# Notes on a Two-Helix Minibinder Against a GNAT-Family N-Acetyltransferase

The target is a GNAT-family N-acetyltransferase from Parvularculaceae, and the sequence shown may be one domain of it. The binder covers a surface made largely of the protein's N-terminal stretch, where a loop leads into a strand, then another loop, then the start of a helix. Parts of other helices and strands complete the patch. It is a mixed surface: an aliphatic spot lies close to several basic and acidic side chains.

Target sequence: MSVILRKTDPQGDAEALHRIYGDAESCRYLPDPHFATVEETVSKLSEWVNGAPQSDWAIVFEGDVVGRVTIYEKPNGVWEIGIMVTPKTRGRGIAVAGCQEAIDRVDAASKPRRIIADIDPDNAGSIALFERLGFKLEGVLRKEWVTHLGVRDTCLYALIDDDPRPWRSA

The binder is a minibinder of 66 residues, with two helices lying against that surface.

Starting binder sequence: MDRKEKRDVLDVLADDLKRIRDLIREIREAIDSGDDERERRLARRLRRLSANYAEDASYYMKRMLE

Computed backbone of the complex, before any changes:
Amino acid sequence: MSVILRKTDPQGDAEALHRIYGDAESCRYLPDPHFATVEETVSKLSEWVNGAPQSDWAIVFEGDVVGRVTIYEKPNGVWEIGIMVTPKTRGRGIAVAGCQEAIDRVDAASKPRRIIADIDPDNAGSIALFERLGFKLEGVLRKEWVTHLGVRDTCLYALIDDDPRPWRSA
Amino acid sequence: MDRKEKRDVLDVLADDLKRIRDLIREIREAIDSGDDERERRLARRLRRLSANYAEDASYYMKRMLE
Repeated sequence: MSVILRKTDPQGDAEALHRIYGDAESCRYLPDPHFATVEETVSKLSEWVNGAPQSDWAIVFEGDVVGRVTIYEKPNGVWEIGIMVTPKTRGRGIAVAGCQEAIDRVDAASKPRRIIADIDPDNAGSIALFERLGFKLEGVLRKEWVTHLGVRDTCLYALIDDDPRPWRSA
Repeated sequence: MDRKEKRDVLDVLADDLKRIRDLIREIREAIDSGDDERERRLARRLRRLSANYAEDASYYMKRMLE
């Protein structure tokens, strides 16, 4: 499976990404509920890109924008990965391929000692994705977040520099 | 990269350049119409798209040379 990552263009990508950020099921485990309009998606993408401009990528598959992957540097040199794909592209390995490419990019450029994923315990799809990528569960943080679903626990997953990247051993 | 990946990369980069070219045209239109607020907004977007293109192109060309 091959995908191309390029930097997110909020104005140019918003219509495609609104299939995610305008979809209630896709946004279930995000802090905020889905957006009603493409204009709201433009505004929020602009805010996110402006906050971390170097590590926010659109996922392109067969000429279409089908997702977004981010790996942001946090204080103390820990990085955090986030991934969203359109509902139509789920179950096709696109999210896995996007994460693999993003991690390879960040490994080559910055060599982070630690990348984390913060995953709602009820988000079985995301848990399966990150376990497949070789992330290891380090704990469940109780009542860590307040989202549109209320008070939520979170699973803290990490991939450290010593961990194998399973996709590289092919 | 295999041949298909190389071709896909070039298609993505070409699309980026098309967006940059279109944006330059829109900035000219904003200047011609005296829309200062639109001109500034588009100029900021062009600065970002240009930087993004340079980074993406550099990354993928380095991979092609490896």

Both the structures and the binding outcomes described here came from a structure prediction model; none was measured in a laboratory.

On the target, Ile4 supplies the aliphatic spot, with Val60 nearby. Arg6, Lys7 and Arg105 are basic; Asp9, Asp13 and Glu101 are acidic. In the starting pose, binder helix 1 set Asp8, Val9 and Val12 against Ile4, while Asp16 and Arg19 lay near Arg6 and Asp9. Helix 2 ran from Arg45, near Asp9, through Asn52, Glu55 and Asp56, near Lys7 and Arg6, to Tyr59, Tyr60 and Arg63, near Arg105 and Glu101. Each mutation below was made in the current lead, the best design up to that point.

## Asp8 to Phe

Binder Asp8, on helix 1, packed against target Ile4. The mutation replaced a small acidic side chain with a large aromatic one.

Computed Asp8 to Phe vs. the current lead: strongly negative for predicted binding. The starting design remained the lead.

Phe8 still packed against Ile4, so the contacts do not explain the loss. One possibility is that the bulky ring fitted poorly in this part of the interface.

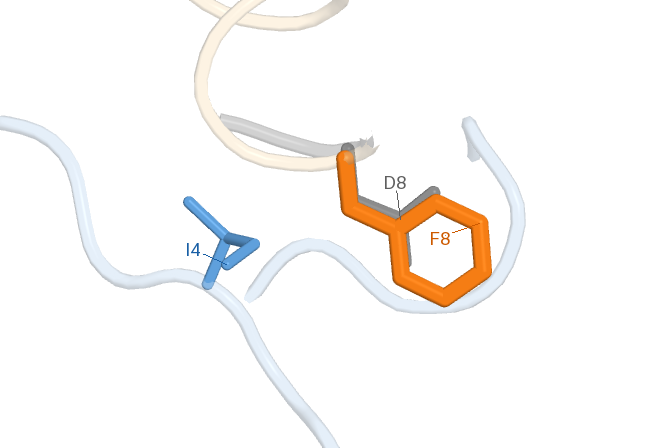
Close-up of Asp8 to Phe, with the old side chain in gray, the new one in orange and the target's Ile4 in blue. In every panel, a dashed line is a polar contact in that particular model; only those that persist from model to model count as bonds in the text.

## Glu5 to Arg

Binder Glu5 sits near the start of helix 1, where it made only marginal contact with target Ser2 and Ile4. The mutation reversed its charge.

When Glu5 to Arg was introduced into the current lead, predicted binding to the target improved. This variant became the new lead.

Arg5 formed a salt bridge with target Glu101, hydrogen bonds to Ser2 and to the backbone of Val3, and packing against Ile4. Binder Tyr59 gave up its hydrogen bond to Glu101. The likely reason for the gain is that a positive side chain suits the acidic Glu101 better than a negative one.

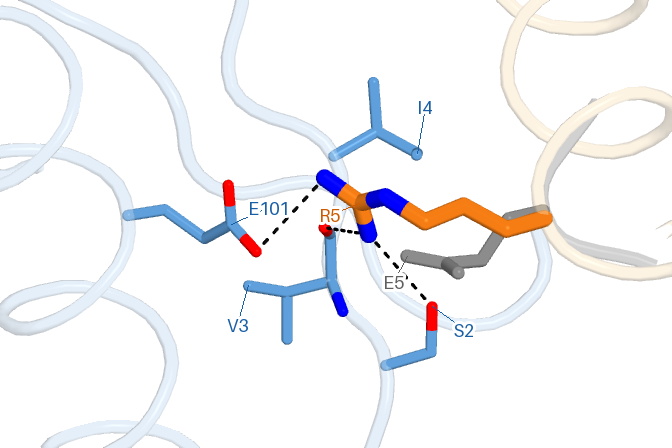
Close-up of Glu5 to Arg, with the target's Ser2, Val3, Ile4 and Glu101.

## Glu55 to Lys

Binder Glu55, on helix 2, formed a salt bridge with target Lys7. The mutation put a positive charge in its place.

Glu55 to Lys — predicted call: much worse. The lead was unchanged.

The model did not settle on a believable placement for this variant, so no new contacts can be read from it. Repulsion between two lysines is a plausible cause.

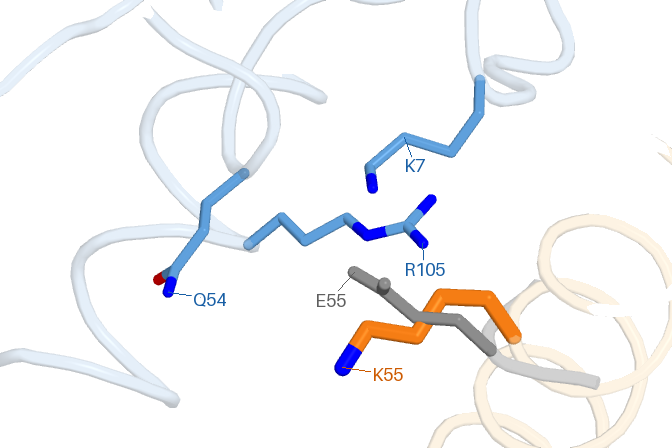
Close-up of Glu55 to Lys, with the variant laid onto the earlier design's pose and the target's Lys7, Gln54 and Arg105 drawn.

## Glu55 to Tyr

The same binder residue, still paired with target Lys7, was next exchanged for a large, uncharged aromatic.

Computed Glu55 to Tyr vs. the current lead: negative for predicted binding. The lead stayed in place.

Tyr55 packed against Lys7 without a salt bridge. Nearby, Tyr59 gained a hydrogen bond to Glu101 and Tyr60 one to Arg105, but Asp56 lost its salt bridge with Arg105. The loss of polar pairing with Lys7 probably contributed.

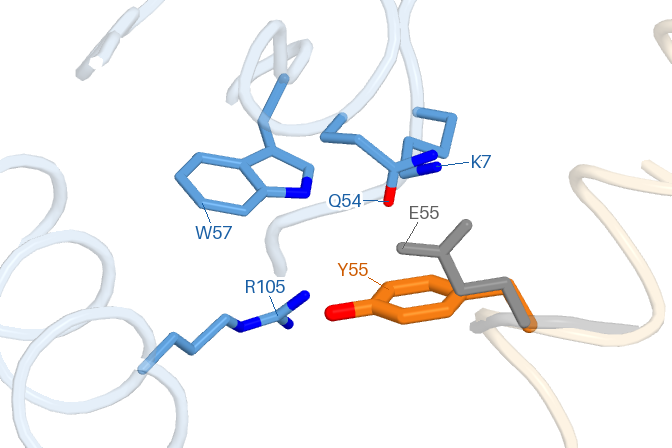
Close-up of Glu55 to Tyr, with the target's Lys7, Gln54, Trp57 and Arg105.

## Arg45 to Lys

Binder Arg45, on helix 2, formed a salt bridge with target Asp9 and packed against Gln11. The mutation kept the positive charge but changed the group carrying it.

When Arg45 to Lys was introduced into the current lead, predicted binding to the target was greatly weakened. The lead was retained.

Lys45 had only faint contact with Asp9 and Gln11. The shorter side chain, lacking arginine's broad charged group, probably could not maintain both interactions.

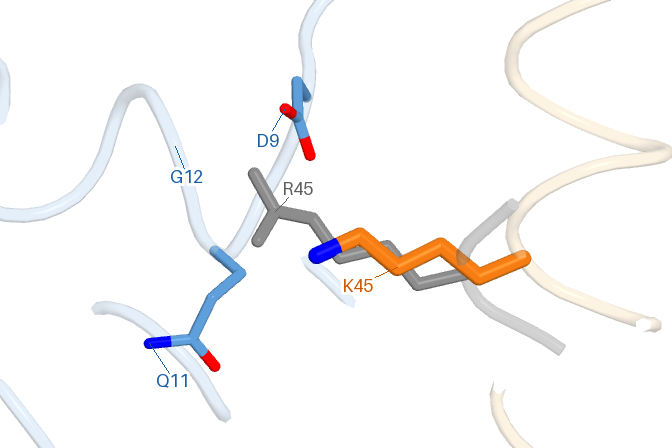
Close-up of Arg45 to Lys, with the target's Asp9, Gln11 and Gly12.

## Tyr59 to Ser

Binder Tyr59, towards the end of helix 2, packed against target Arg105. The mutation left a small hydroxyl-bearing side chain.

Tyr59 to Ser — predicted call: much worse. The lead did not change.

No reliable pose emerged, so the new contacts are unknown. The simplest inference is that serine is too small to replace the tyrosine ring against Arg105.

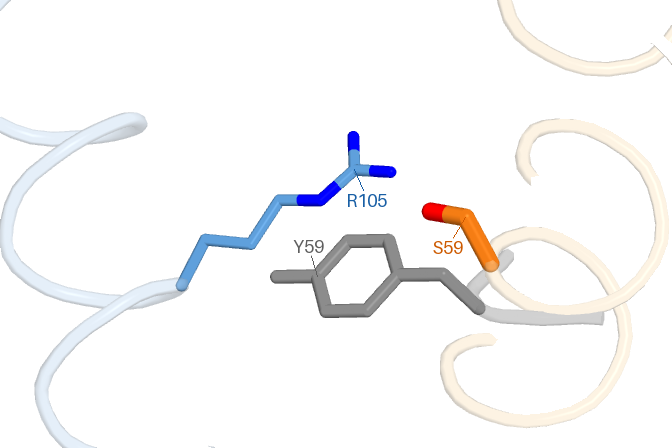
Close-up of Tyr59 to Ser, with the variant laid onto the earlier design's pose and the target's Arg105 drawn.

## Asn52 to Ala

Binder Asn52, near the middle of the helix 2 contact face, packed against target Lys7. The mutation removed its polar amide.

Computed Asn52 to Ala vs. the current lead: negative for predicted binding. The lead was kept.

Ala52 still packed against Lys7, so that contact alone does not account for the result. The missing polar group may be what mattered.

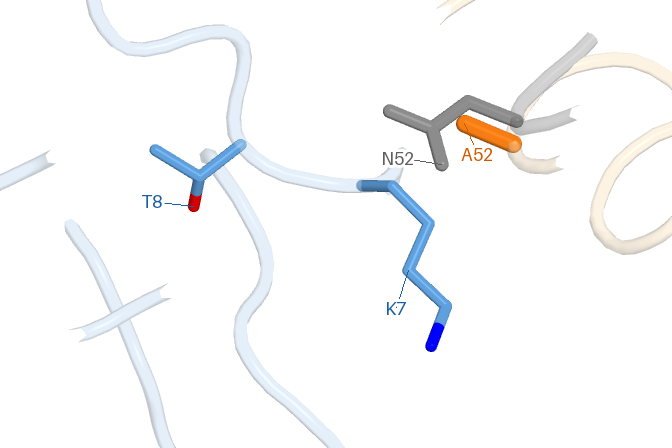
Close-up of Asn52 to Ala, with the target's Lys7 and Thr8.

## Val9 to Ile

Binder Val9, on helix 1, lay at the margin of contact with target Ile4. The mutation made this aliphatic side chain slightly larger.

When Val9 to Ile was introduced into the current lead, predicted binding to the target was left essentially unchanged. The variant was not carried forward.

Ile9 packed against Ile4, while Arg5 lost its own packing there. One aliphatic contact may simply have replaced another.

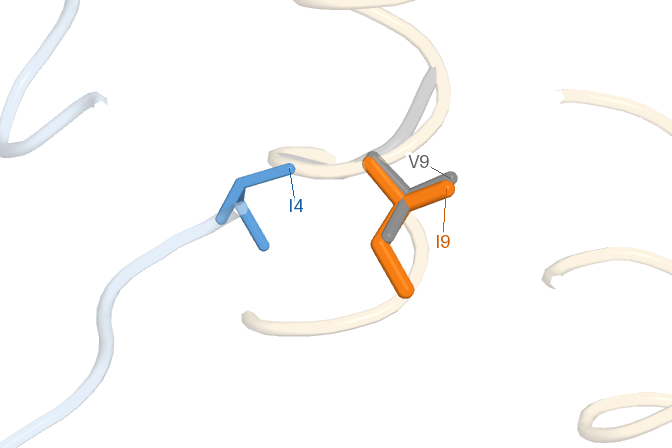
Close-up of Val9 to Ile, with the target's Ile4.

## Asp16 to Gln

Binder Asp16, on helix 1, formed a salt bridge with target Arg6. The mutation kept a polar side chain but removed the charge.

Asp16 to Gln — predicted call: better. This variant became the new lead, now carrying both Arg5 and Gln16.

Gln16 packed against Arg6, and binder Arg19 gained packing against Gly12. The contacts do not clearly explain why giving up a salt bridge should help, though they suggest that this position does not need a negative charge.

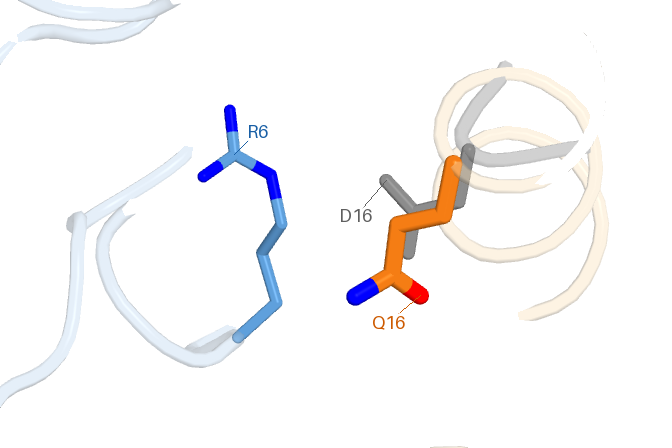
Close-up of Asp16 to Gln, with the target's Arg6.

## Glu55 to Ser

In the new lead, binder Glu55 still formed its salt bridge with target Lys7. This mutation replaced it with a small, neutral, polar residue.

Computed Glu55 to Ser vs. the current lead: flat for predicted binding. The lead kept Glu55.

Ser55 formed a hydrogen bond to Lys7, and Tyr60 gained one to Arg105. A retained polar contact with Lys7 may explain why serine was tolerated better than tyrosine had been.

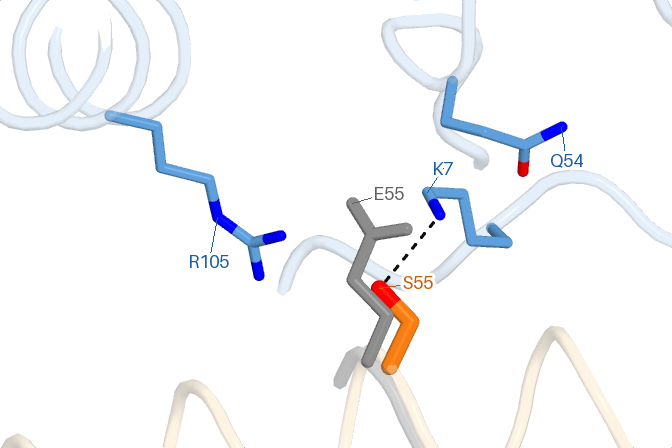
Close-up of Glu55 to Ser, with the target's Lys7, Gln54 and Arg105.

## Arg19 to Tyr

Binder Arg19, on helix 1, formed salt bridges with target Asp9 and Asp13 and packed against Gly12, despite the like charge of Arg6 nearby. The mutation substituted a neutral aromatic.

When Arg19 to Tyr was introduced into the current lead, predicted binding to the target was greatly weakened. The lead was unchanged.

Tyr19 held no lasting contact with the target, although Asp56 gained packing against Lys7. Losing the positive charge that paired with two aspartates is the likely cause.

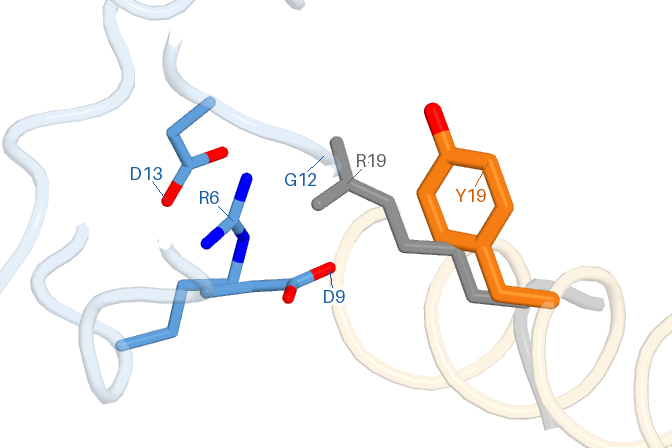
Close-up of Arg19 to Tyr, with the target's Arg6, Asp9, Gly12 and Asp13.

## Tyr60 to Arg

Binder Tyr60, on helix 2, packed against target Ile4, and its side chain hydrogen-bonded to the backbone of Leu5. The mutation exchanged an aromatic for a positively charged residue.

Tyr60 to Arg — predicted call: much worse. The lead stood.

The prediction gave no trustworthy pose, leaving the new contacts unresolved. A charged side chain is probably a poor substitute for an aromatic ring beside Ile4.

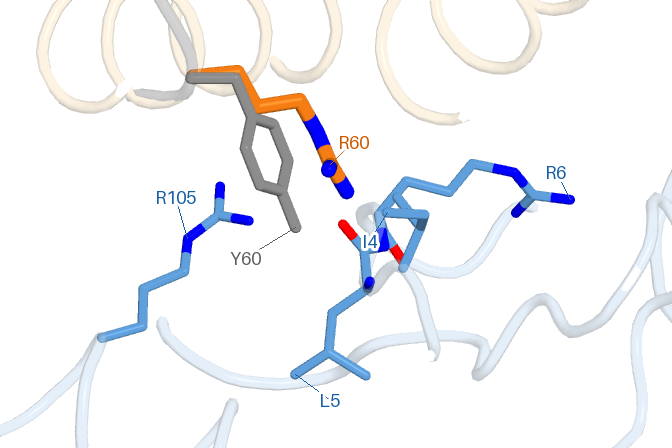
Close-up of Tyr60 to Arg, with the variant laid onto the earlier design's pose and the target's Ile4, Leu5, Arg6 and Arg105 drawn.

## Arg63 to Met

Binder Arg63, near the end of helix 2, formed a salt bridge with target Glu101. The mutation replaced it with an uncharged, flexible side chain.

Computed Arg63 to Met vs. the current lead: flat for predicted binding. Arg63 stayed in the lead.

Met63 made no stable contact with the target. Arg5 also pairs with Glu101 in the lead, which may make the second salt bridge dispensable.

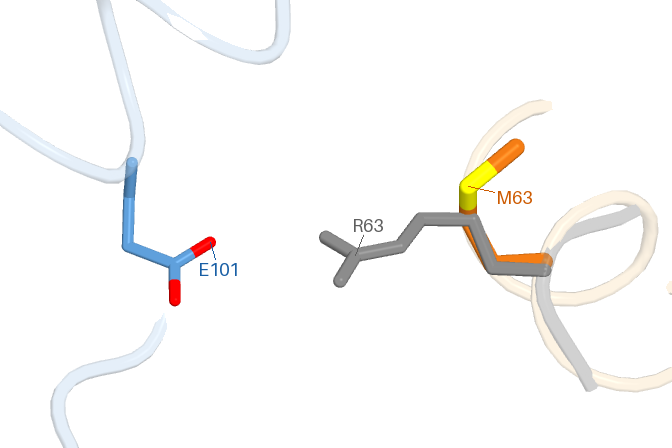
Close-up of Arg63 to Met, with the target's Glu101.

## Val12 to Ile

Binder Val12, on helix 1, packed against target Ile4, Arg6 and Val60. The mutation added a little aliphatic bulk.

When Val12 to Ile was introduced into the current lead, predicted binding to the target was weakened. The lead kept Val12.

Ile12 touched the same three residues. Around it, Arg48 gained packing on Pro10 and Asp56 on Lys7, while Asp8 lost contact with Ile4 and Arg19 with Gly12. The extra bulk may have disturbed a close fit.

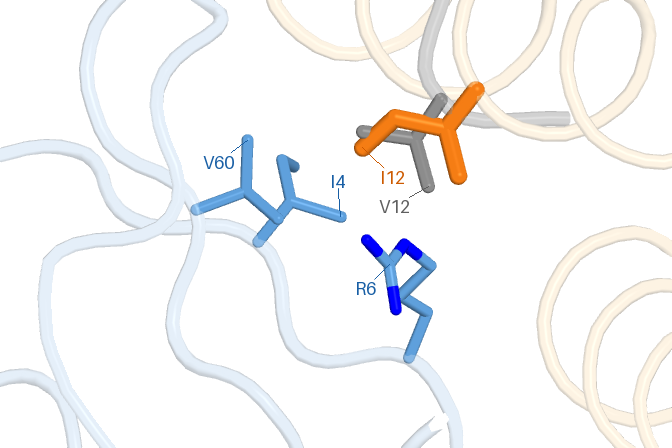
Close-up of Val12 to Ile, with the target's Ile4, Arg6 and Val60.

## Gln16 to Tyr

Binder Gln16, in the current lead, packed against target Arg6. The mutation introduced a larger aromatic side chain.

Gln16 to Tyr — predicted call: no difference. The lead retained Gln16.

Tyr16 also packed against Arg6. That shared contact fits the even result and suggests that either neutral side chain can serve here.

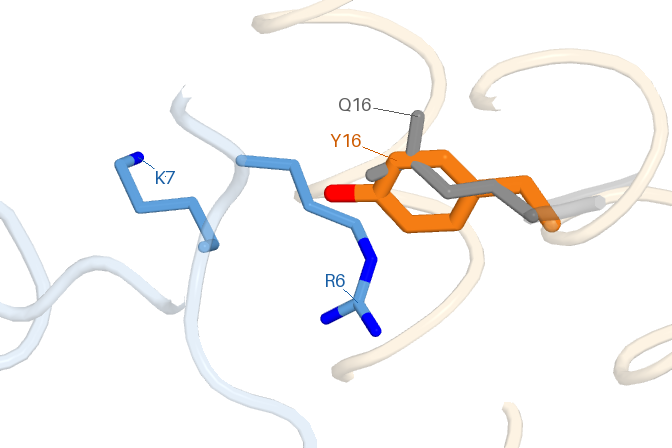
Close-up of Gln16 to Tyr, with the target's Arg6 and Lys7.

## Asp56 to Gln

Binder Asp56, on helix 2, packed against target Arg6, formed a salt bridge with Arg105, and used its side chain to hydrogen-bond to the backbone of Lys7. The mutation removed the negative charge.

Computed Asp56 to Gln vs. the current lead: strongly negative for predicted binding. The lead was unchanged.

The model reached no dependable pose, so the replacement contacts cannot be described. Neutral glutamine cannot form the salt bridge with Arg105, a likely source of the loss.

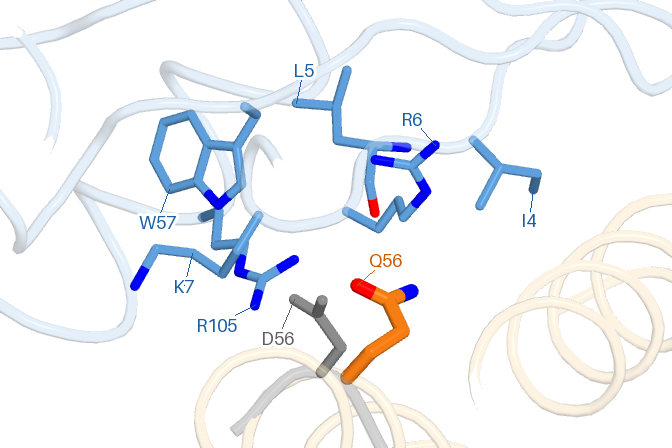
Close-up of Asp56 to Gln, with the variant laid onto the earlier design's pose and the target's Ile4, Leu5, Arg6, Lys7, Trp57 and Arg105 drawn.

## Asp56 to Glu

Here the same binder residue, with the same three contacts, was lengthened while keeping its negative charge.

When Asp56 to Glu was introduced into the current lead, predicted binding to the target was left essentially unchanged. Asp56 remained in the lead.

Glu56 preserved the packing on Arg6, the hydrogen bond to the Lys7 backbone and the salt bridge with Arg105. Beside the glutamine variant, this points to charge as the important feature.

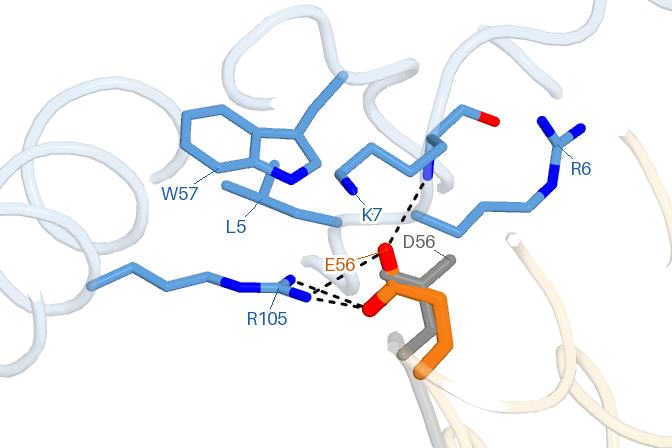
Close-up of Asp56 to Glu, with the target's Leu5, Arg6, Lys7, Trp57 and Arg105.

## Asp8 to Leu

Binder Asp8 still packed against target Ile4 in the current lead. This mutation introduced an aliphatic side chain.

Asp8 to Leu — predicted call: no difference. The lead kept Asp8.

Leu8 also packed against Ile4. Leucine, unlike phenylalanine, has no aromatic ring to accommodate, which may be why it was tolerated; the two were, however, tried in different leads.

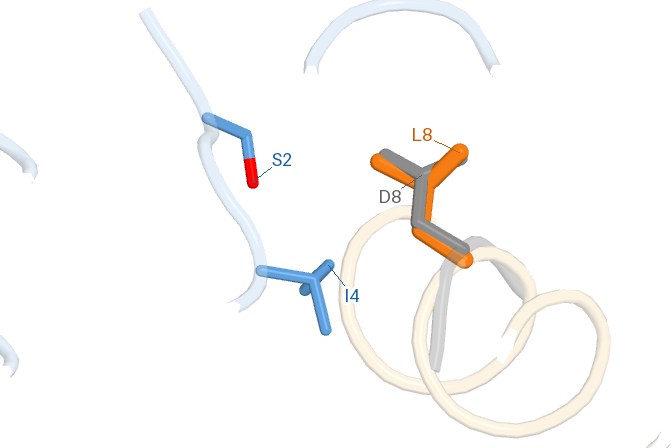
Close-up of Asp8 to Leu, with the target's Ser2 and Ile4.

## Glu55 to Asp

Binder Glu55 again began with its salt bridge to target Lys7. The mutation shortened the side chain but retained its charge.

Computed Glu55 to Asp vs. the current lead: flat for predicted binding. The lead was left as it stood.

Asp55 kept the salt bridge with Lys7, so the preserved charge pairing probably accounts for the even result.

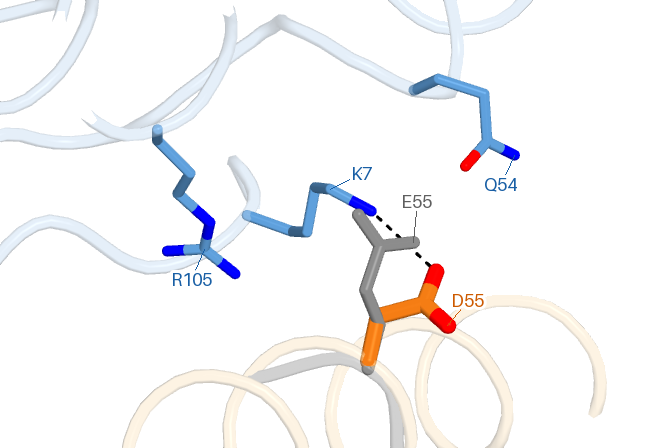
Close-up of Glu55 to Asp, with the target's Lys7, Gln54 and Arg105.

## The Final Design

The best design overall was the lead carrying Glu5 to Arg and Asp16 to Gln. Its predicted binding was much better than that of the starting design, and its modelled interface was confident.

Final binder sequence: MDRKRKRDVLDVLADQLKRIRDLIREIREAIDSGDDERERRLARRLRRLSANYAEDASYYMKRMLE

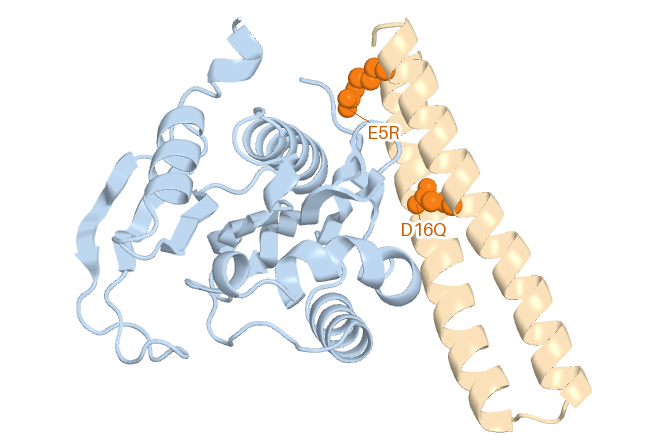
The whole final complex, with the target in pale blue, the binder in pale orange and the side chains that differ from the start as orange spheres.

## What This Target Wants from a Binder

The predictions favor a binder that matches the charges around a small aliphatic spot. Near target Glu101, a positive residue at binder position 5 is favored; with Arg5 present, Arg63 appears dispensable. Near Asp9 and Asp13, Arg19 and Arg45 look important. Lysine at position 45 was a poor substitute, so charge alone does not seem sufficient there.

Facing Lys7 and Arg105, position 56 favors a negative charge, with aspartate and glutamate about equal. Position 55 is more permissive: glutamate, aspartate and serine performed alike, while tyrosine was worse and lysine much worse. At position 52, asparagine is preferred to alanine.

Around Ile4, the predictions favor Tyr60 and a close-fitting Val12. Position 8 accepts aspartate or leucine, but phenylalanine fared badly for reasons the contacts leave open. Val9 can become isoleucine without clear benefit. Tyr59 is favored over serine beside Arg105. Next to Arg6, position 16 accepts neutral glutamine or tyrosine, and glutamine was preferred to aspartate even though a salt bridge was lost.

The main things to avoid are a positive charge facing Lys7, loss of the negative charge at position 56, loss of the arginines facing the aspartates, and added bulk at Val12. Contacts are a useful guide to this surface but an incomplete one: several variants kept their listed contacts and were still predicted to bind less well.